Researcher: The target is a bacterial mannose-1-phosphate guanyltransferase: MDAVILAGGLGERLRPLTKIIPKPLLPVGERSVLEITLLGLKRSGVRRVFVALNYQSELFKAFLGDGSRWGLQVECSVEDIPLGTAGPLRLFATRLRRPFVVINGDILTNLDFRQLVRYHRRMQAWLTVVTKEIVLPLRYGVVTADGGYIRCVEEKPNLCAEVVAGIYACNPQVFDYIPERTYYTMPELIQRLLAEGKPVAQFPLHDYWLDIGQMEDYERAQELYVKGAFREVLESDGT
The starting nanobody, numbered sequentially along its chain, is: QVQLQESGGGLVQPGGSLRLSCAASGTTVSDSDLGWYRQAPGKERELVASIDYDGLTDYAESVEGRFTISRDNVKNTLYLQMNSLKPEDTAMYYCRDFNTDSWGQGTQVTVSS

Predicted starting complex, target first:
């Protein structure tokens, strides 16, 4: 099984930490975000990992080497123009000739990617989008009105949304729908595949998932690490 | 051009066995992720078994322990050994190459009750 890590973010919301260290290289406990991801991929039976880089690519290359530290084969590609969240996949089109998984470099998870690929095959999908339910507490009473009269007030409700989790399973056929050397996002790819009548499946994630977008998320990642959320992933390291 | 040709289907009694074959050309079985699907009349097509290029196998719960997926890299052929067949296994069986999204035309398996 092959995998792609999308590691091209600038990490603006985590400054000043990301002025020195790219977001996927930030430490969580004793491991980087990227290293936890690599170990999770290895545990899932991944052998080849392709890493899409742009910002601070030399630091990533020095950290990753050829991937032998993790029993993996790692290849990097550096985008010289912004390509978005789906555009970088096109960099590997000549090498990715089998179904593969994709994960954003700022995602922490204990997902078993083998289960994702099994689901992808069962659904007969070209693209499987991992989704996560996000609960957003509101601090106010929320009203519903009709005809200028209040019908309902709910005090401090939770808004729930199912969001794209930055994790995917892909067939190689998706490359025909990703333009070369062009900024292109995963929502755009999803919309194009749907418009062309191609099967796009949803994989609802119930495992640990954290998108490290702000300092609160980074602090949360430390808490999950201490609680042992990634213990099984870390124990798969060659033993 | 990838071509997949299934064979080995037929009529069998409950508890019997069959071995399905999928001869491949235009693709290399040893480099491919491959699978068997089935479709019963009036039902949707479902995954039965898969094997990746590293030899890792997965099975649908309904066939686990009864069916075995395998391949012969010399003959460039995918197999499905089906044991302890049940009437519920009656379907058209298709092989698929996930690398190219290629399908065979199918072979009928009928388990008489």

Modeller: All structures and binding outcomes here are predictions, with no measured affinities behind them.

Researcher: The first candidate is Asp52Glu in the nanobody's CDR2, where aspartate only grazes the target's Arg121. What happens?

Modeller: It is predicted to boost binding and becomes the working design. Glu52 packs against Arg121, forms a salt bridge with it and hydrogen-bonds to the backbone of the target's Met1. The extra methylene probably brings the negative charge within reach.

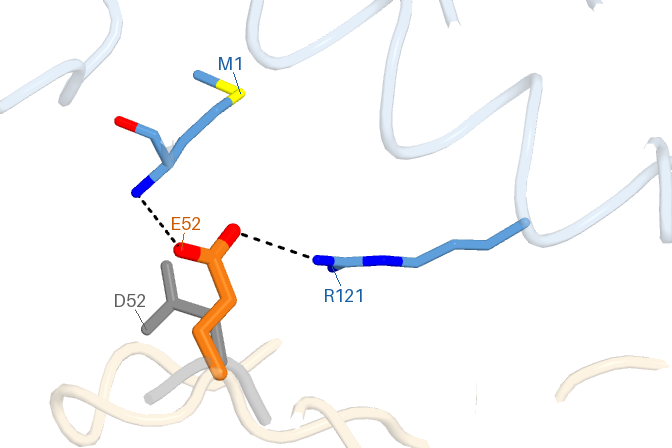
Asp52Glu beside Met1 and Arg121, with the old side chain gray, the new one orange and target residues blue. Dashes in these pictures mark polar contacts in a single prediction; a bond that most other predictions lack is treated as absent in the text.

Researcher: And the same lengthening in CDR1, Asp33Glu? Asp33 lies against the target's Arg98 and Pro99 and forms a salt bridge with Arg121.

Modeller: Predicted binding is far worse, so Asp33 stays. No reliable bound arrangement emerges. Since the charge is unchanged, the longer side chain may simply not fit.

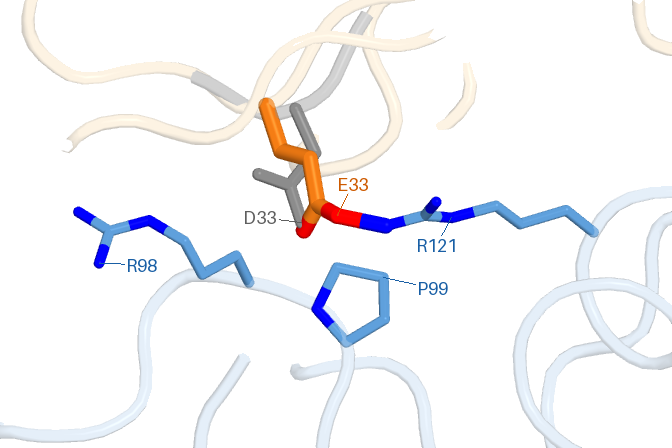
Asp33Glu with the target's Arg98, Pro99 and Arg121.

Researcher: What about Asn99Trp in CDR3? Asparagine rests on the target's Arg97 and Arg98 and hydrogen-bonds to Arg97's backbone, while its own backbone bonds to Gln173.

Modeller: That is predicted to diminish binding sharply, and is dropped. The nanobody cannot be placed with confidence, perhaps because the indole is too bulky beside this target loop.

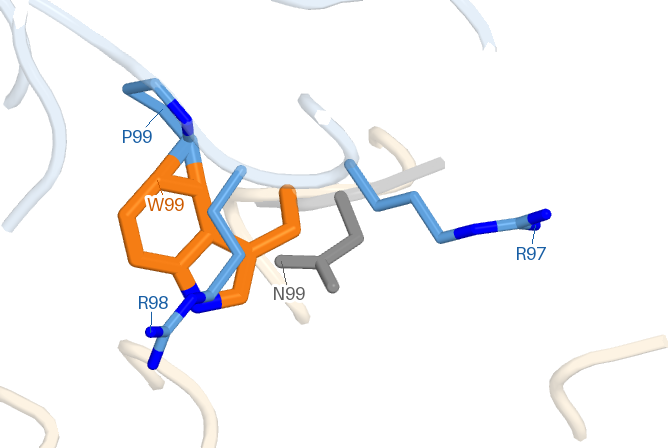
Asn99Trp with the target's Arg97, Arg98 and Pro99.

Researcher: How does Asp33Trp fare, replacing the aspartate that meets the target's Arg98, Pro99 and Arg121?

Modeller: It is predicted to bind much worse, again without a trustworthy structure. Tryptophan removes the charge and adds bulk. Together with the glutamate result, this suggests a tight site suited to a short acid, so we keep Asp33.

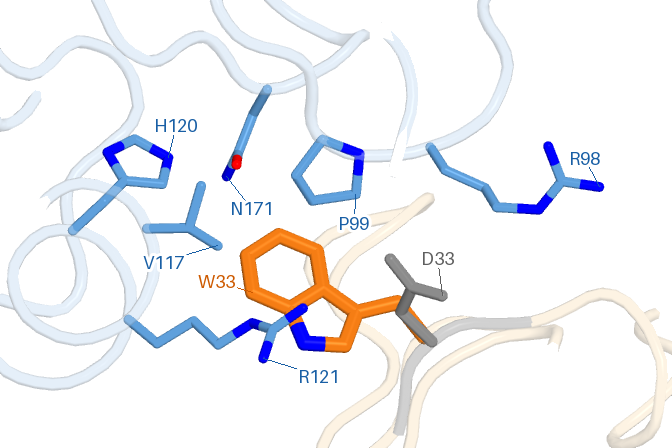
Asp33Trp laid onto the earlier design's pose, near the target's Arg98, Pro99, Val117, His120, Arg121 and Asn171.

Researcher: In CDR2, Tyr53 leans on the target's Arg98. What does Tyr53Gln do?

Modeller: Binding is predicted to diminish, and tyrosine stays. Gln53 still touches Arg98, and the nanobody's Asp33 and Glu52 gain salt bridges to that arginine, but its Asp31 loses both a salt bridge and a backbone hydrogen bond there. The ring may hold Arg98 where Asp31 can engage it.

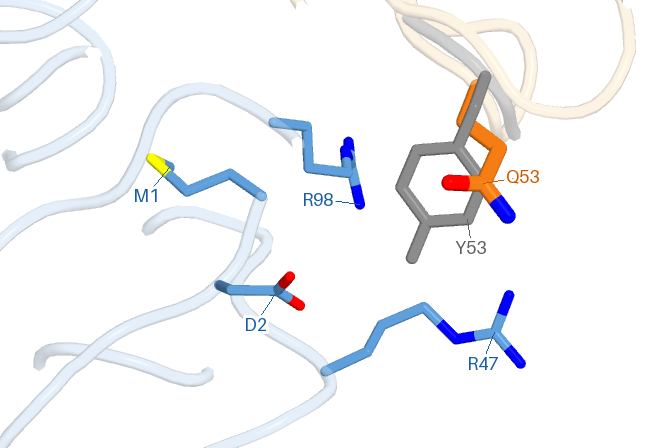
Tyr53Gln with the target's Met1, Asp2, Arg47 and Arg98.

Researcher: And Tyr53Ser, putting a small hydroxyl side chain where the ring meets Arg98?

Modeller: This candidate is predicted to bind far worse and is set aside. Ser53 hydrogen-bonds to Arg98, and the nanobody's Trp103 gains contact with the target's Gln124, but Asp31 loses the same links as before. A hydrogen bond apparently cannot replace broad packing against the arginine.

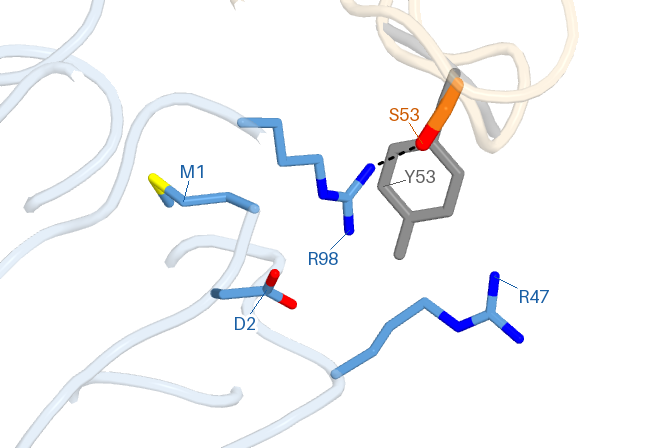
Tyr53Ser with the target's Met1, Asp2, Arg47 and Arg98.

Researcher: Asp101 in CDR3 hydrogen-bonds to the target's Trp126 and touches Gln173. What comes of Asp101Glu?

Modeller: A large drop in predicted binding, so Asp101 remains. Glutamate still touches Gln173 but bonds to the target's Asn171 instead of Trp126, and the nanobody's Asp31 loses its salt bridge to Arg98. The added length seems to misplace the carboxylate and may shift the wider interface.

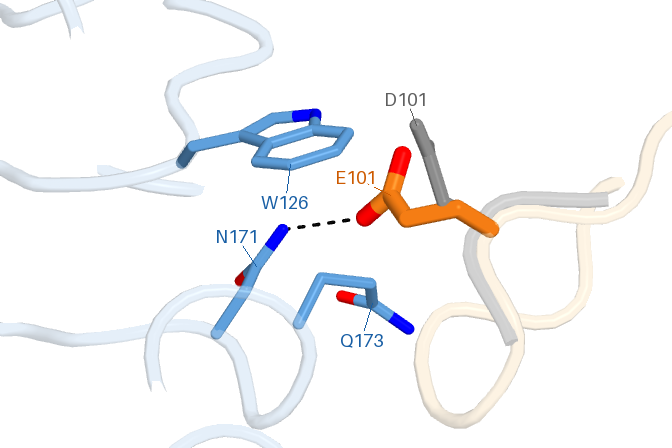
Asp101Glu with the target's Trp126, Asn171 and Gln173.

Researcher: Glu52 in the working design pairs with the target's Arg121 and bonds to Met1's backbone. What about Glu52Leu?

Modeller: Leucine is predicted to diminish binding greatly and is not kept. No dependable complex appears. A hydrocarbon side chain can make neither polar interaction, which probably matters beside a charged arginine.

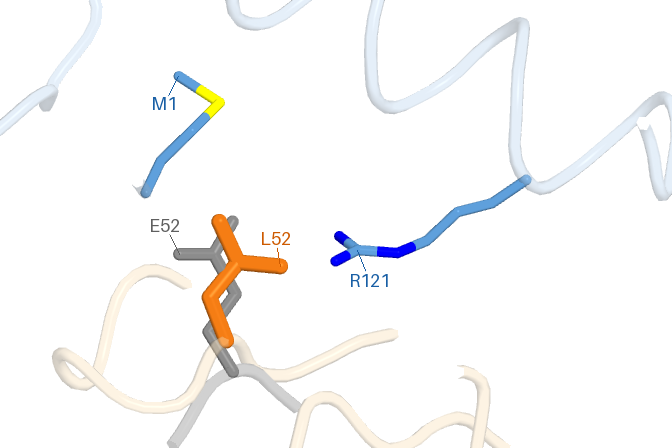
Glu52Leu with the target's Met1 and Arg121.

Researcher: Does Glu52Thr behave differently, with a polar group replacing the acid that meets Arg121 and Met1?

Modeller: It is predicted to bind worse, though the loss is smaller than with leucine. Thr52 hardly reaches Arg121, much like the original aspartate. The position appears to need both length and negative charge, so Glu52 stays.

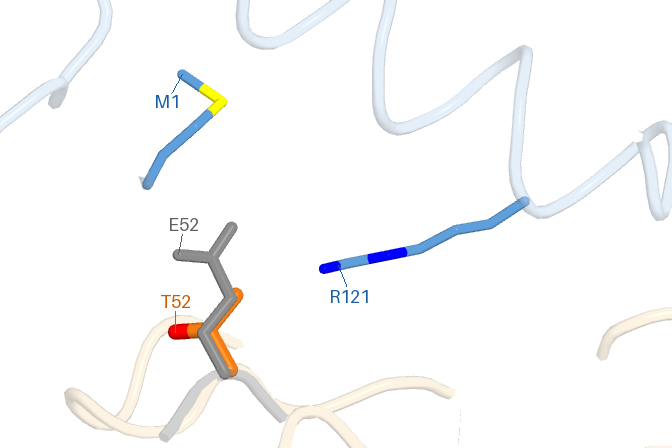
Glu52Thr with the target's Met1 and Arg121.

Researcher: Asp54 in CDR2 packs against the target's Arg47 in a salt bridge. What is the effect of Asp54Glu?

Modeller: Predicted binding is about the same, and the working design keeps aspartate. Glu54 preserves the packing and the salt bridge. Arg47 sits in a loop and may adjust to either length.

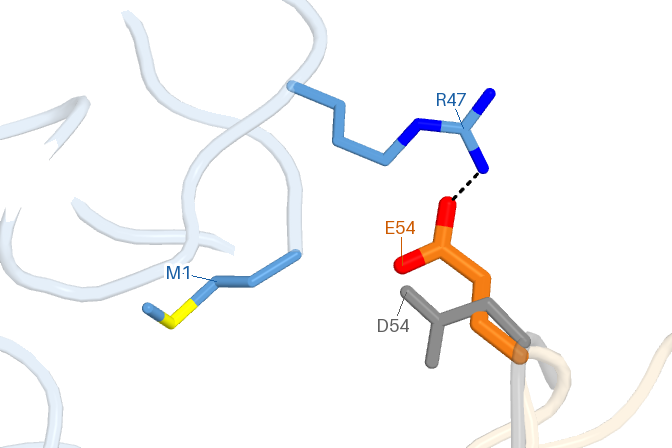
Asp54Glu with the target's Met1 and Arg47.

Researcher: Nearby, Leu56 rests against Arg114 on a target helix. How about Leu56Tyr?

Modeller: This is predicted to bind better, and Tyr56 joins Glu52 in the working design. Its partner is still Arg114, so the contacts alone don't explain the gain. An aromatic face may suit the flat, charged guanidinium group better than leucine does.

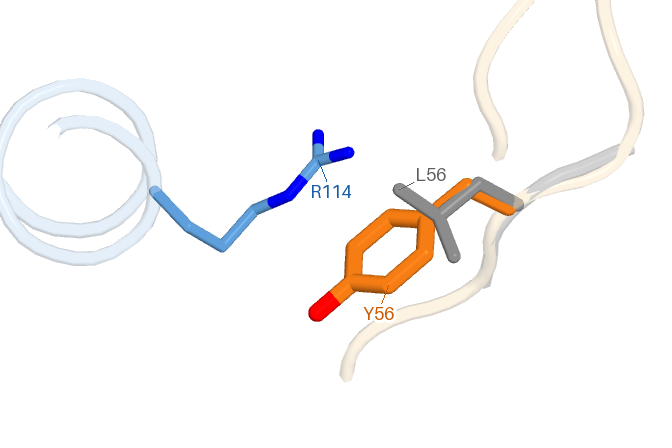
Leu56Tyr with the target's Arg114.

Researcher: Phe98 in CDR3 packs against the target's Pro99 and Arg121. What does Phe98Tyr bring?

Modeller: The replacement is predicted to boost binding and is carried forward. Tyr98 keeps that packing and gains a backbone hydrogen bond to the target's Gln173. That bond does not use the new hydroxyl, so the benefit may come from a subtle resettling of the loop.

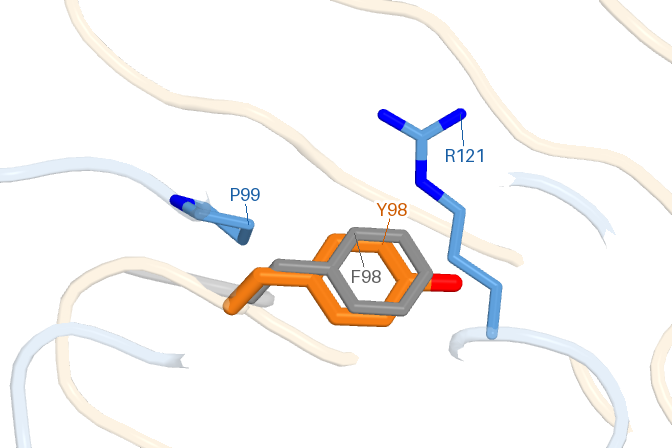
Phe98Tyr with the target's Pro99 and Arg121.

Researcher: What about Asn99Ser, shortening the residue that touches the target's Arg97 and Arg98 and bonds to Arg97 and Gln173?

Modeller: It leaves predicted binding essentially unchanged, so Asn99 stays. Serine retains the hydrogen bonds but gives up the packing on the arginines, which suggests that packing contributes little.

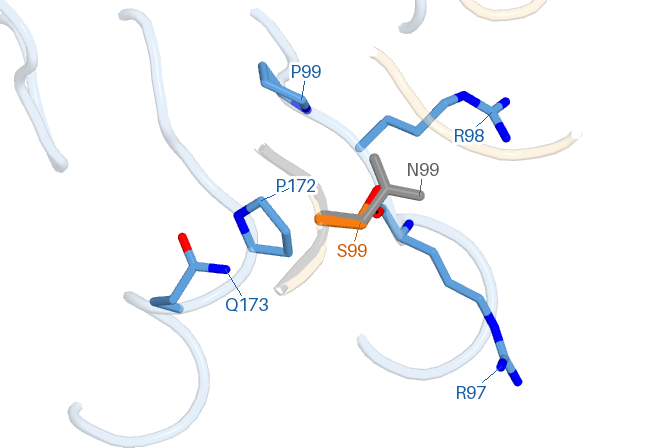
Asn99Ser with the target's Arg97, Arg98, Pro99, Pro172 and Gln173.

Researcher: And Asn99Ala, removing the amide that bonds to the backbone of the target's Arg97?

Modeller: Alanine is predicted to bind about as well, and is not adopted. Only its backbone bond to Gln173 remains. With serine and alanine tolerated but tryptophan not, modest size seems to matter more here than side-chain bonding.

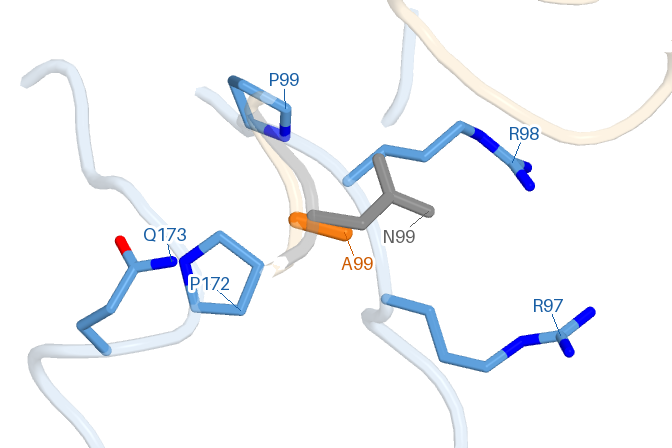
Asn99Ala with the target's Arg97, Arg98, Pro99, Pro172 and Gln173.

Researcher: Tyr98 now lies against the target's Pro99 and Arg121, with its backbone bonded to Gln173. What does Tyr98Trp do?

Modeller: There is no clear change in predicted binding, and we keep tyrosine. Trp98 makes the same contacts, so there seems to be room for a larger ring but no reward for it.

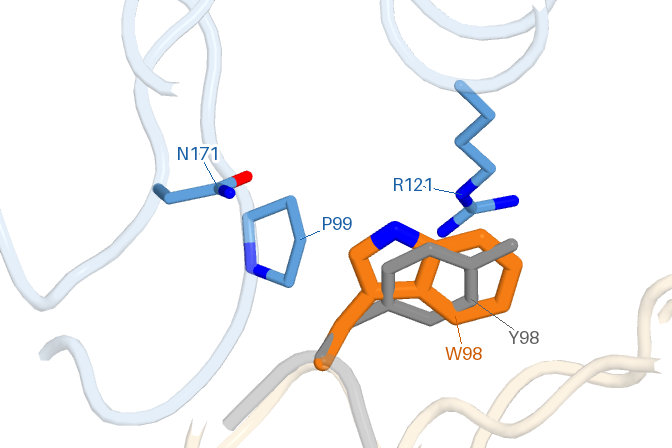
Tyr98Trp with the target's Pro99, Arg121 and Asn171.

Researcher: Asp58 in CDR2 packs on the target's Arg118 and forms a salt bridge with it. How does Asp58Asn fare?

Modeller: It is predicted to diminish binding severely, so Asp58 stays. Asparagine still packs on Arg118, but the salt bridge is gone. With the shape nearly identical, the lost charge is the likely cause.

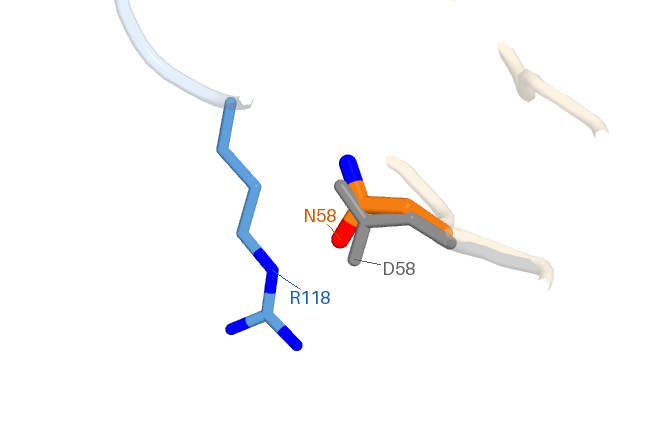
Asp58Asn with the target's Arg118.

Researcher: Which design is best overall?

Modeller: The one combining Asp52Glu, Leu56Tyr and Phe98Tyr. It is predicted to bind far better than the start, with a confidently modelled interface in which Glu52 also pairs with the target's Arg114. Its sequence is: QVQLQESGGGLVQPGGSLRLSCAASGTTVSDSDLGWYRQAPGKERELVASIEYDGYTDYAESVEGRFTISRDNVKNTLYLQMNSLKPEDTAMYYCRDYNTDSWGQGTQVTVSS

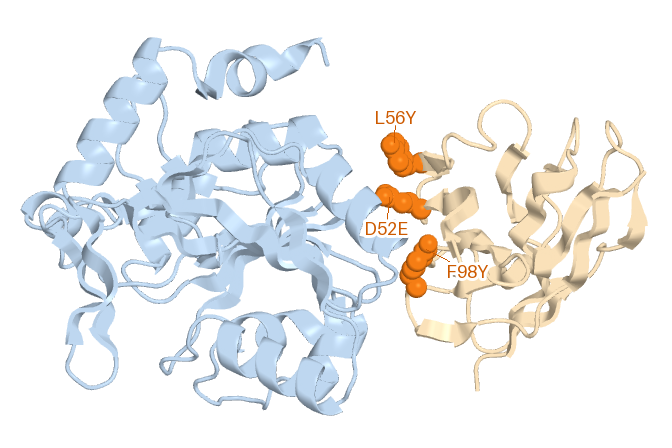
The whole final complex, with the target pale blue, the nanobody pale orange and side chains that differ from the start as orange spheres.

Researcher: So what does this target want from a binder?

Modeller: The predictions favor acids and aromatic rings facing its arginine-rich surface. The acids need the appropriate reach: Asp33 and the longer Glu52 for the target's Arg121, Asp58 for Arg118, Asp101 for Trp126, and either aspartate or glutamate at 54 for Arg47. Tyrosine is favored at nanobody positions 53 and 56, against the target's Arg98 and Arg114, and tyrosine or tryptophan at 98, against Pro99 and Arg121. The nanobody's Asp31 and framework residues Tyr37, Arg45 and Leu47 also make contacts, though no candidate replaces them.

In the nanobody, the predictions argue against removing the charge at 52 or 58, lengthening the aspartate at 33 or 101, giving up the ring at 53, and putting a bulky side chain at 33 or 99.